A glutamine on one of the target's helices stood out in the binding site, hydrogen-bonded to both CDR-L1 and CDR-L2 of the starting antibody Fv. The target was a winged helix-turn-helix transcriptional regulator from Rhodospirillales, possibly a single domain of the full protein. All structures and binding effects described here were computed, not measured.

Target sequence: MSTSKKIMSDILDETGGCVCLNLRGAARAVTQFYDGILKPSGLKVTQFSVLAAVATEGLASMTTISKTLVMDRTTLTRNLKPLFDRGLVKEGKNGADRRQRQISLTREGQAALSKALPLWEEAQKQFLSGIGYARWQGMLRLLNETIKLSN

Starting design: VH: EVQLVESGPALVKPTQTLTLTCSFSGFDIDTQLVIISWIRQPPGKALEWLALININPGDKYITYSSSLKTRLTISKDTSKSQVVLTMTNMDPVDTATYYCARVYLDAYRGLLPFALWGRGTLVTVSS VL: QPVLTQPPSASGTPGQRVTISCSGSSSSFADYFVSWYQQVPGTAPKLLIYGNFFRPSGVPDRFSGSKSATSASLAISGLQSEDEADYYCAASLGPNSRVWVFGGGTKLTVL

Backbone model:
Amino acid sequence: MSTSKKIMSDILDETGGCVCLNLRGAARAVTQFYDGILKPSGLKVTQFSVLAAVATEGLASMTTISKTLVMDRTTLTRNLKPLFDRGLVKEGKNGADRRQRQISLTREGQAALSKALPLWEEAQKQFLSGIGYARWQGMLRLLNETIKLSN
Amino acid sequence: EVQLVESGPALVKPTQTLTLTCSFSGFDIDTQLVIISWIRQPPGKALEWLALININPGDKYITYSSSLKTRLTISKDTSKSQVVLTMTNMDPVDTATYYCARVYLDAYRGLLPFALWGRGTLVTVSS
Amino acid sequence: QPVLTQPPSASGTPGQRVTISCSGSSSSFADYFVSWYQQVPGTAPKLLIYGNFFRPSGVPDRFSGSKSATSASLAISGLQSEDEADYYCAASLGPNSRVWVFGGGTKLTVL
């Protein structure tokens, strides 16, 4: 191992590792776990989350969805495209400005969300019973603090 | 405007069956996820959770209070934008204000329990 | 299914910090999620805290929640006369459980 690689390894050990890489790795692993359980619904967990955010608002702006999901506009646009293509979401009447467009579920979108909901609840139950609900509550607090510190 | 309004009889005799209706407006069950719950409160006493129903078309998810489940039935009539609670074999101890309330699904944080309440309707059970 | 015990009353003076406890009867209470409600006499309850410590939009930040393995607490800082009300905790197993139990309530008097 070169001297540069040895020094980098020691720094990472002392600091507990990269915050960004650890969070991204955990998110990928959890996403794959949820996607596996949601498979019978035909939705991935990110699609479920977008549909749930829209359903909560009824008629939701791109700004509101982006804020709710902690997702930039480019990423949200990419996630919305397959939902539009499948007819699960539609634009509202106030679509004069693309940046101000409003999104709602179609009846097909609501039906897909309803079908996915018990599967998502099963994924929640399996994951949270494994880690422990109390420990998850503490982790939620830290995740919210992490989001605030990153602004 | 999003609203929940309870309706039903003000007076019920012991042993009769109570039927309560929660009428809802200002949201669209074809495009939103809607979950309605019933809670009661005897005069001067604590809140008691009764039942919950997901009212979206085709959804059949229902839960009941374990102590009261043999007396409770919750159902929905989506064409009338209503949820109906029936409670059999009423007794004076069932005298209470009955509320309907909405549970929201927050995509990020999970369920928001009872984030919107109706005004309640007082039901007196007296011989 | 825990039994939730709250003190029947609490009091404080304007500007003080008060706490209202909610004790669970079961060792599994650590796994329960707690919500808090304010009820002004003659009105319907209002959600103050959910998921042990989250505030919904529109609830002042002087209301806060906390939770341990056996109890939960609602804290009210900068106590105001309009905070005089009944306060209820409710608990459910997990963040997406659809079964709840309520505590007995606490009457808060602002002196």

Binder residues are marked HC (heavy chain) or LC (light chain), and unmarked residues belong to the target. Numbering runs sequentially along each chain and follows no antibody scheme.

The first design carried phenylalanine in place of HC Asn54, a CDR-H2 residue that only grazed Leu117. With this mutation applied, contact with the target was predicted to strengthen, and the phenylalanine was kept. Its ring packed against Leu117, probably suiting that nonpolar side chain better than a small amide had. Elsewhere, HC Tyr108 reached Ile147, and LC Lys67 and the backbone of LC Ala30 formed hydrogen bonds to the glutamine, Gln137, while LC Phe33 and LC Leu93 left Tyr133.

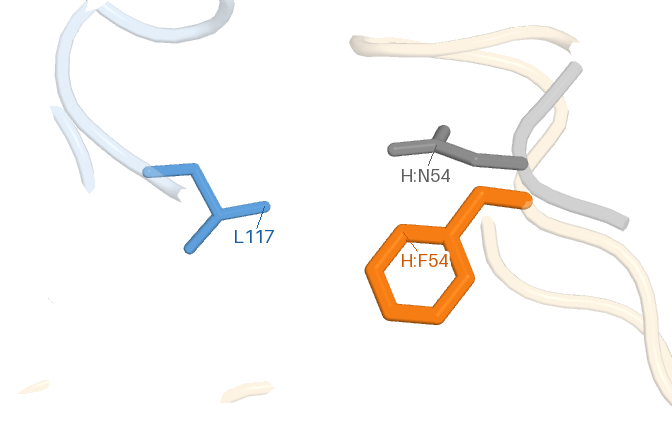
Phenylalanine (orange) in place of HC Asn54 (gray), with target Leu117 in blue. Throughout, dashed lines are the polar contacts of just the one model drawn; the text follows the consensus of the predictions, so the two can differ.

The next design had leucine in place of LC Phe33, which lay against Gln137 from CDR-L1. Predicted affinity after this mutation was greatly reduced relative to the best design so far. Leucine still touched Gln137, but the hydrogen bonds to that residue from LC Lys67 and the backbones of LC Ala30 and LC Tyr32 disappeared. The ring may have held the loop and the glutamine in register.

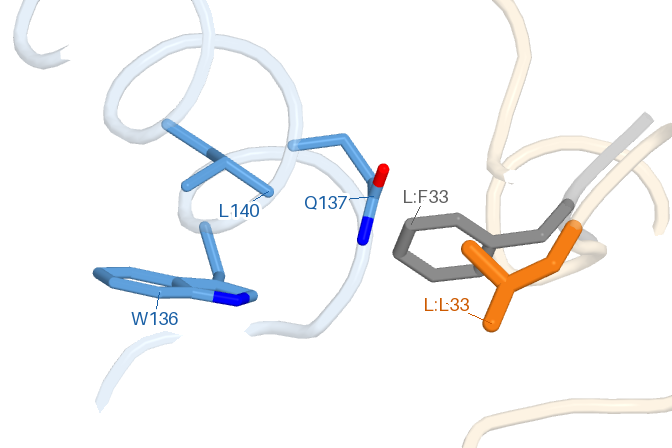
Leucine in place of LC Phe33, with target Trp136, Gln137 and Leu140.

Serine was then tried in place of HC Asn56, a CDR-H2 residue in marginal contact with Gln110. For this mutation, the model expected binding to fall sharply. The complex could not be modelled with confidence, and the asparagine's faint contact did not explain so large an effect.

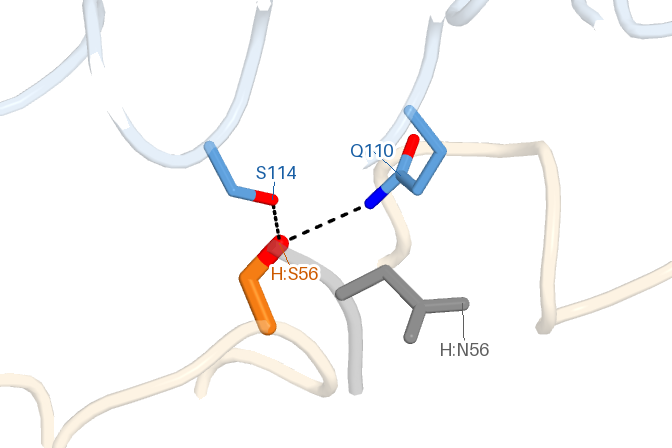
Serine in place of HC Asn56, with target Gln110 and Ser114.

In CDR-L3, arginine was put in place of LC Asn96, which brushed Trp120, Glu121, Gln124 and Lys125. The modelled interaction lost much of its strength against the best design so far. No reliable pose emerged, so any explanation was tentative, but a long cationic side chain may have been hard to accommodate near Lys125, even with Glu121 close by.

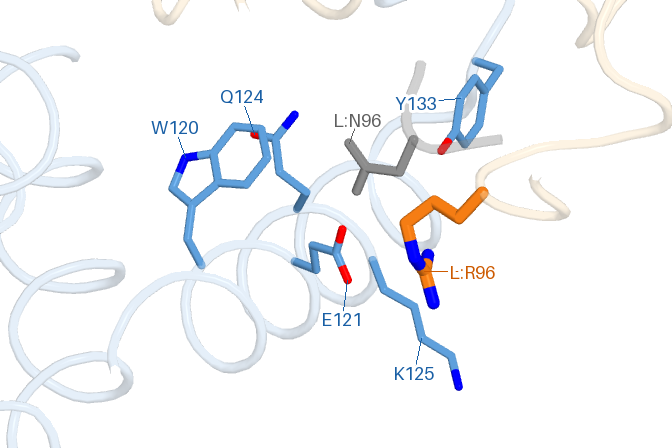
Arginine in place of LC Asn96, with target Trp120, Glu121, Gln124, Lys125 and Tyr133.

Another design had isoleucine in place of LC Phe54, whose ring in CDR-L2 rested on Leu140 and Asn144. When this mutation was applied, contact with the target was expected to weaken. Isoleucine made no consistent contact, and the LC Ala30 backbone lost its hydrogen bond to Gln137. Hydrophobicity alone appeared insufficient without the reach of the ring.

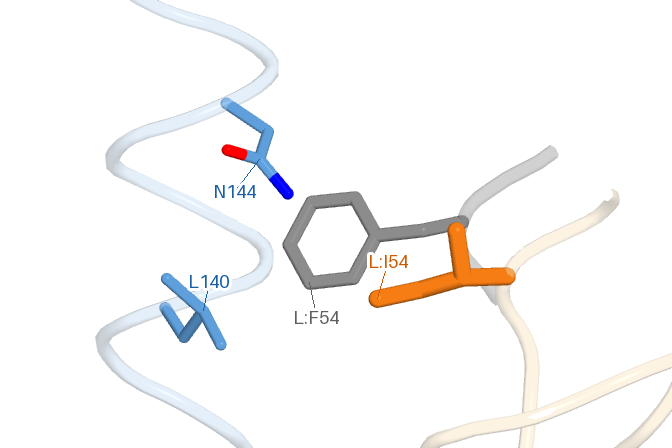
Isoleucine in place of LC Phe54, with target Leu140 and Asn144.

Glutamate was introduced in place of HC Tyr108, the CDR-H3 residue that lay against Val70 and Ile147. Computed affinity after the mutation was severely reduced. The binder could not be placed on the target with confidence. A plausible cause was the cost of setting a carboxylate against nonpolar side chains that an aromatic ring had covered.

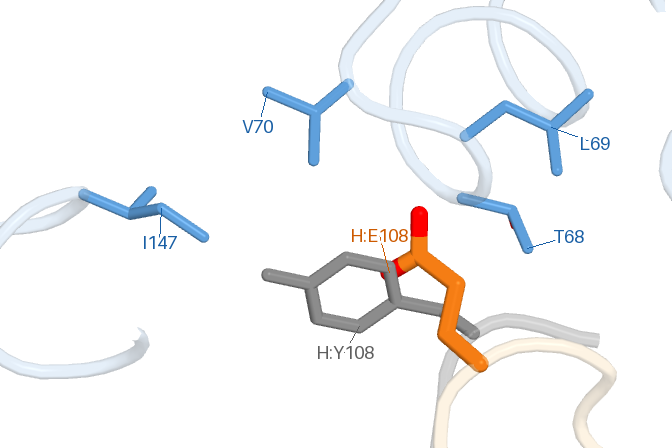
Glutamate in place of HC Tyr108, with target Thr68, Leu69, Val70 and Ile147.

The following design used proline in place of LC Phe53, which packed against Leu140 and Arg141 from CDR-L2. For proline, the model expected binding to fall. The new residue had no stable target contact, HC Tyr108 left Ile147, and Gln137 lost both the packing of LC Phe33 and the bond from LC Ala30. Removal of the ring probably contributed, and proline's constrained backbone may have disturbed the surrounding loops.

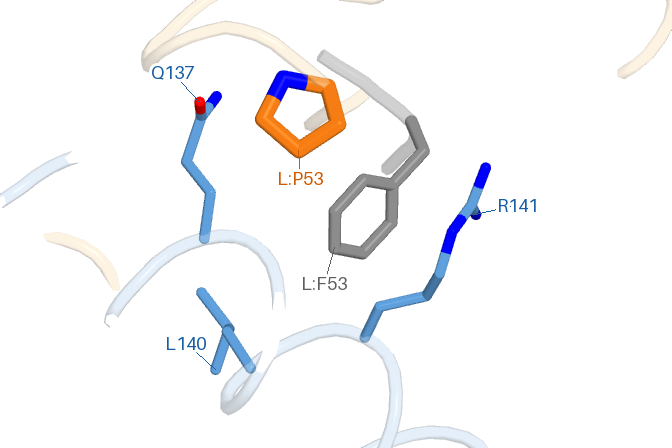
Proline in place of LC Phe53, with target Gln137, Leu140 and Arg141.

Aspartate was also tried in place of LC Phe53, again removing the ring from Leu140 and Arg141. This variant's predicted interaction was weaker than that of the best design so far. Aspartate formed a salt bridge with Arg141, LC Asp31 hydrogen-bonded to the Ala134 backbone, and LC Leu93 returned to Tyr133, but LC Ala30 and LC Lys67 lost their bonds to Gln137. Together with the proline result, this suggested that broad packing mattered more here than charge pairing.

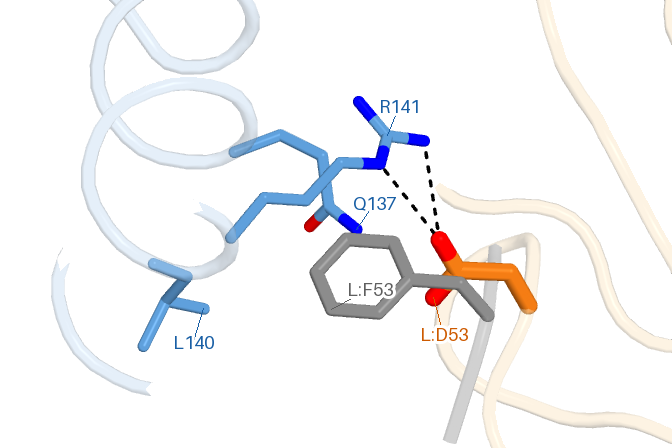
Aspartate in place of LC Phe53, with target Gln137, Leu140 and Arg141.

In CDR-H2, methionine was put in place of HC Pro57, which rested on Ser114. With this mutation applied, contact with the target was predicted to strengthen, and it was carried forward alongside HC Phe54. Methionine retained Ser114 and extended to Leu117 and Pro118. HC Tyr61 gained packing and a hydrogen bond with Glu121, and HC Ala107 met Phe48, although HC Tyr108 lost Ile147. The flexible side chain probably helped by covering more of the nonpolar patch around Leu117.

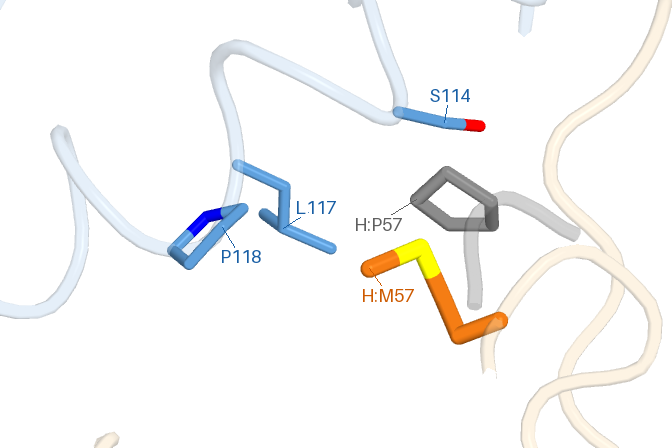
Methionine in place of HC Pro57, with target Ser114, Leu117 and Pro118 and the earlier binder overlaid on the new pose.

The next design carried arginine in place of HC Tyr104, a CDR-H3 residue that lightly touched Thr56. Predicted affinity after this mutation was reduced. Arginine packed against Thr56 and formed a salt bridge with Glu57, and HC Arg102 hydrogen-bonded to the Thr56 backbone. However, HC Leu105 left Trp120 and HC Ala107 left Phe48. The new polar contacts may not have repaid the lost nonpolar packing.

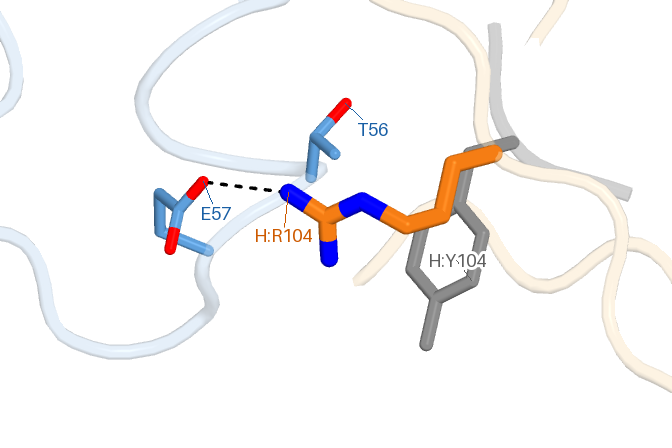
Arginine in place of HC Tyr104, with target Thr56 and Glu57.

Arginine was then examined in place of HC Asn56, which by now grazed both Gln110 and Ser114. For this mutation, the model expected binding to fall. The new side chain lay close to Arg107, making charge repulsion a likely contributor, while HC Ala107 gained Ser49 and LC Pro95 lost Leu128. Repulsion could not explain the earlier serine result, so asparagine may also have suited the local loop shape.

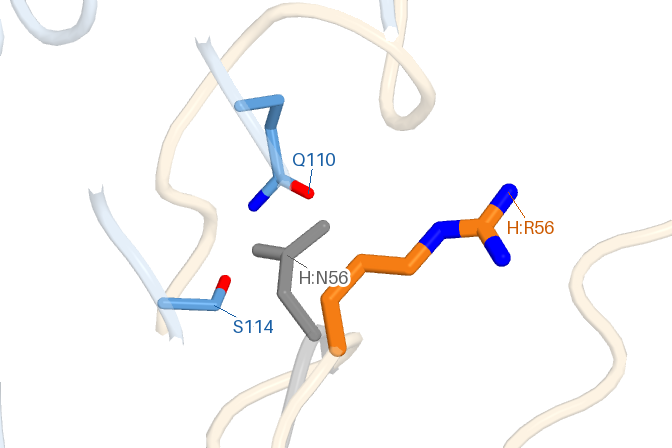
Arginine in place of HC Asn56, with target Gln110 and Ser114.

In CDR-H1, glutamate was put in place of HC Thr31, which sat against target Leu105 and Thr106. The modelled interaction was far weaker than that of the best design so far. Glutamate only skimmed Lys90, Leu105 and Gln110. The HC Gln32 backbone bonded to Gln110, HC Tyr108 regained Ile147, HC Ala107 exchanged Phe48 for Ser49, and LC Pro95 left Leu128. Compact threonine probably fitted this surface better, although these mixed changes did not fully explain the size of the loss.

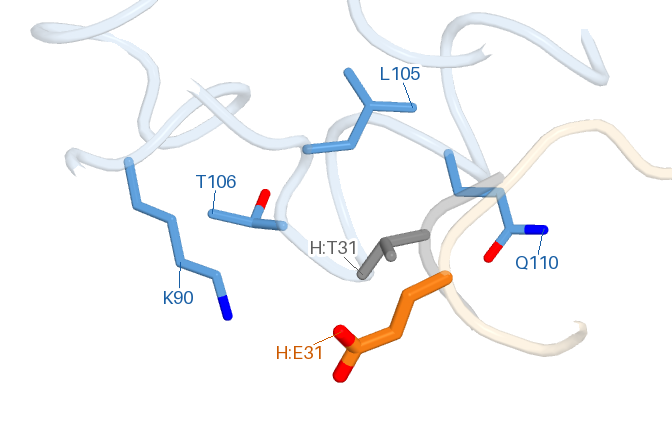
Glutamate in place of HC Thr31, with target Lys90, Leu105, Thr106 and Gln110.

Another design had leucine in place of LC Asn96, which at this stage leaned on Lys125. When this mutation was applied, contact with the target was expected to strengthen, and the variant became the best design so far. Leucine packed against Leu117, Trp120 and Glu121. HC Asn56 settled onto Gln110, HC Tyr61 onto Pro118 and HC Tyr108 onto Ile147, while HC Leu105 left Trp120, HC Ala107 left Phe48 and LC Pro95 left Leu128. Unlike arginine, tried in an earlier background, leucine apparently matched the nonpolar face of this helix.

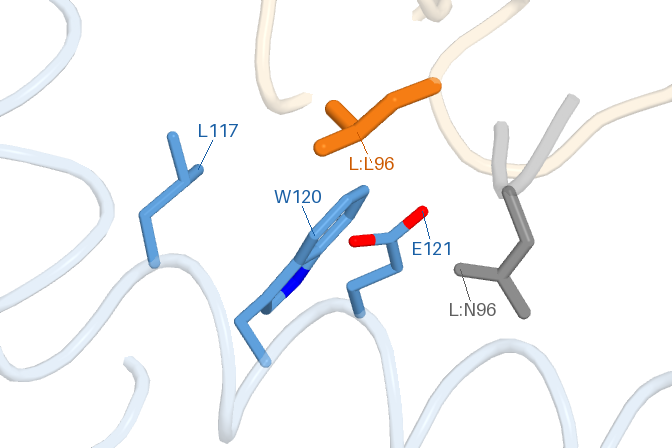
Leucine in place of LC Asn96, with target Leu117, Trp120 and Glu121 and the earlier binder overlaid on the new pose.

Valine was tried in place of LC Phe54, which still rested on Leu140 and Asn144. Computed affinity after this mutation was greatly reduced. Like isoleucine, valine kept no lasting hold on the target, and the bond from LC Ala30 to Gln137 was lost. Both beta-branched side chains seemed too short to stand in for the ring.

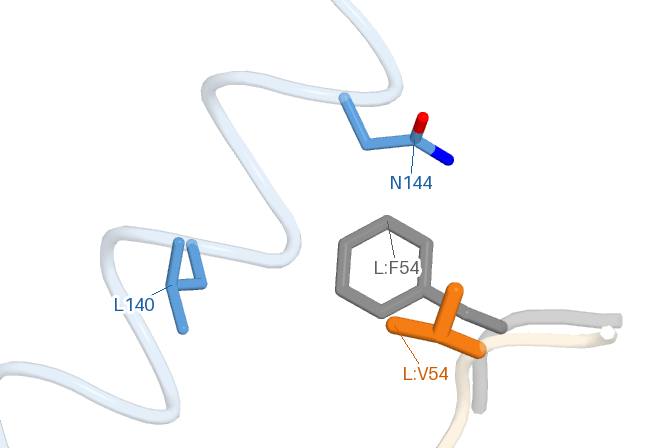
Valine in place of LC Phe54, with target Leu140 and Asn144.

The best design overall combined phenylalanine in place of HC Asn54, methionine in place of HC Pro57 and leucine in place of LC Asn96. It was predicted to bind far better than the starting design, and its interface was modelled with confidence.

Final design: VH: EVQLVESGPALVKPTQTLTLTCSFSGFDIDTQLVIISWIRQPPGKALEWLALIFINMGDKYITYSSSLKTRLTISKDTSKSQVVLTMTNMDPVDTATYYCARVYLDAYRGLLPFALWGRGTLVTVSS VL: QPVLTQPPSASGTPGQRVTISCSGSSSSFADYFVSWYQQVPGTAPKLLIYGNFFRPSGVPDRFSGSKSATSASLAISGLQSEDEADYYCAASLGPLSRVWVFGGGTKLTVL

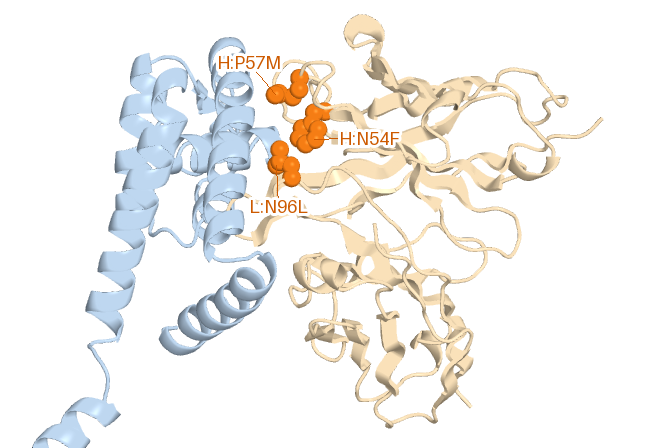
The final complex, with the target in pale blue, the binder in pale orange and the mutated side chains as orange spheres.

Overall, the predictions favored sizeable nonpolar side chains at HC 54, HC 57 and LC 96, converging on Leu117 and its neighbors Pro118 and Trp120, with HC Tyr61 and LC Arg98 pairing with Glu121 alongside. They favored preserving the LC hydrogen bonds around Gln137 and keeping aromatic rings at LC 33 against that glutamine, at LC 53 and LC 54 over Leu140, at HC 104 beside Thr56, and at HC 108 on Val70 and Ile147. Threonine at HC 31 and asparagine at HC 56 were preferred to the alternatives tried. The predictions disfavored trading interface rings for smaller aliphatic residues, and disfavored added charge at every position where it was tried, even when a salt bridge formed.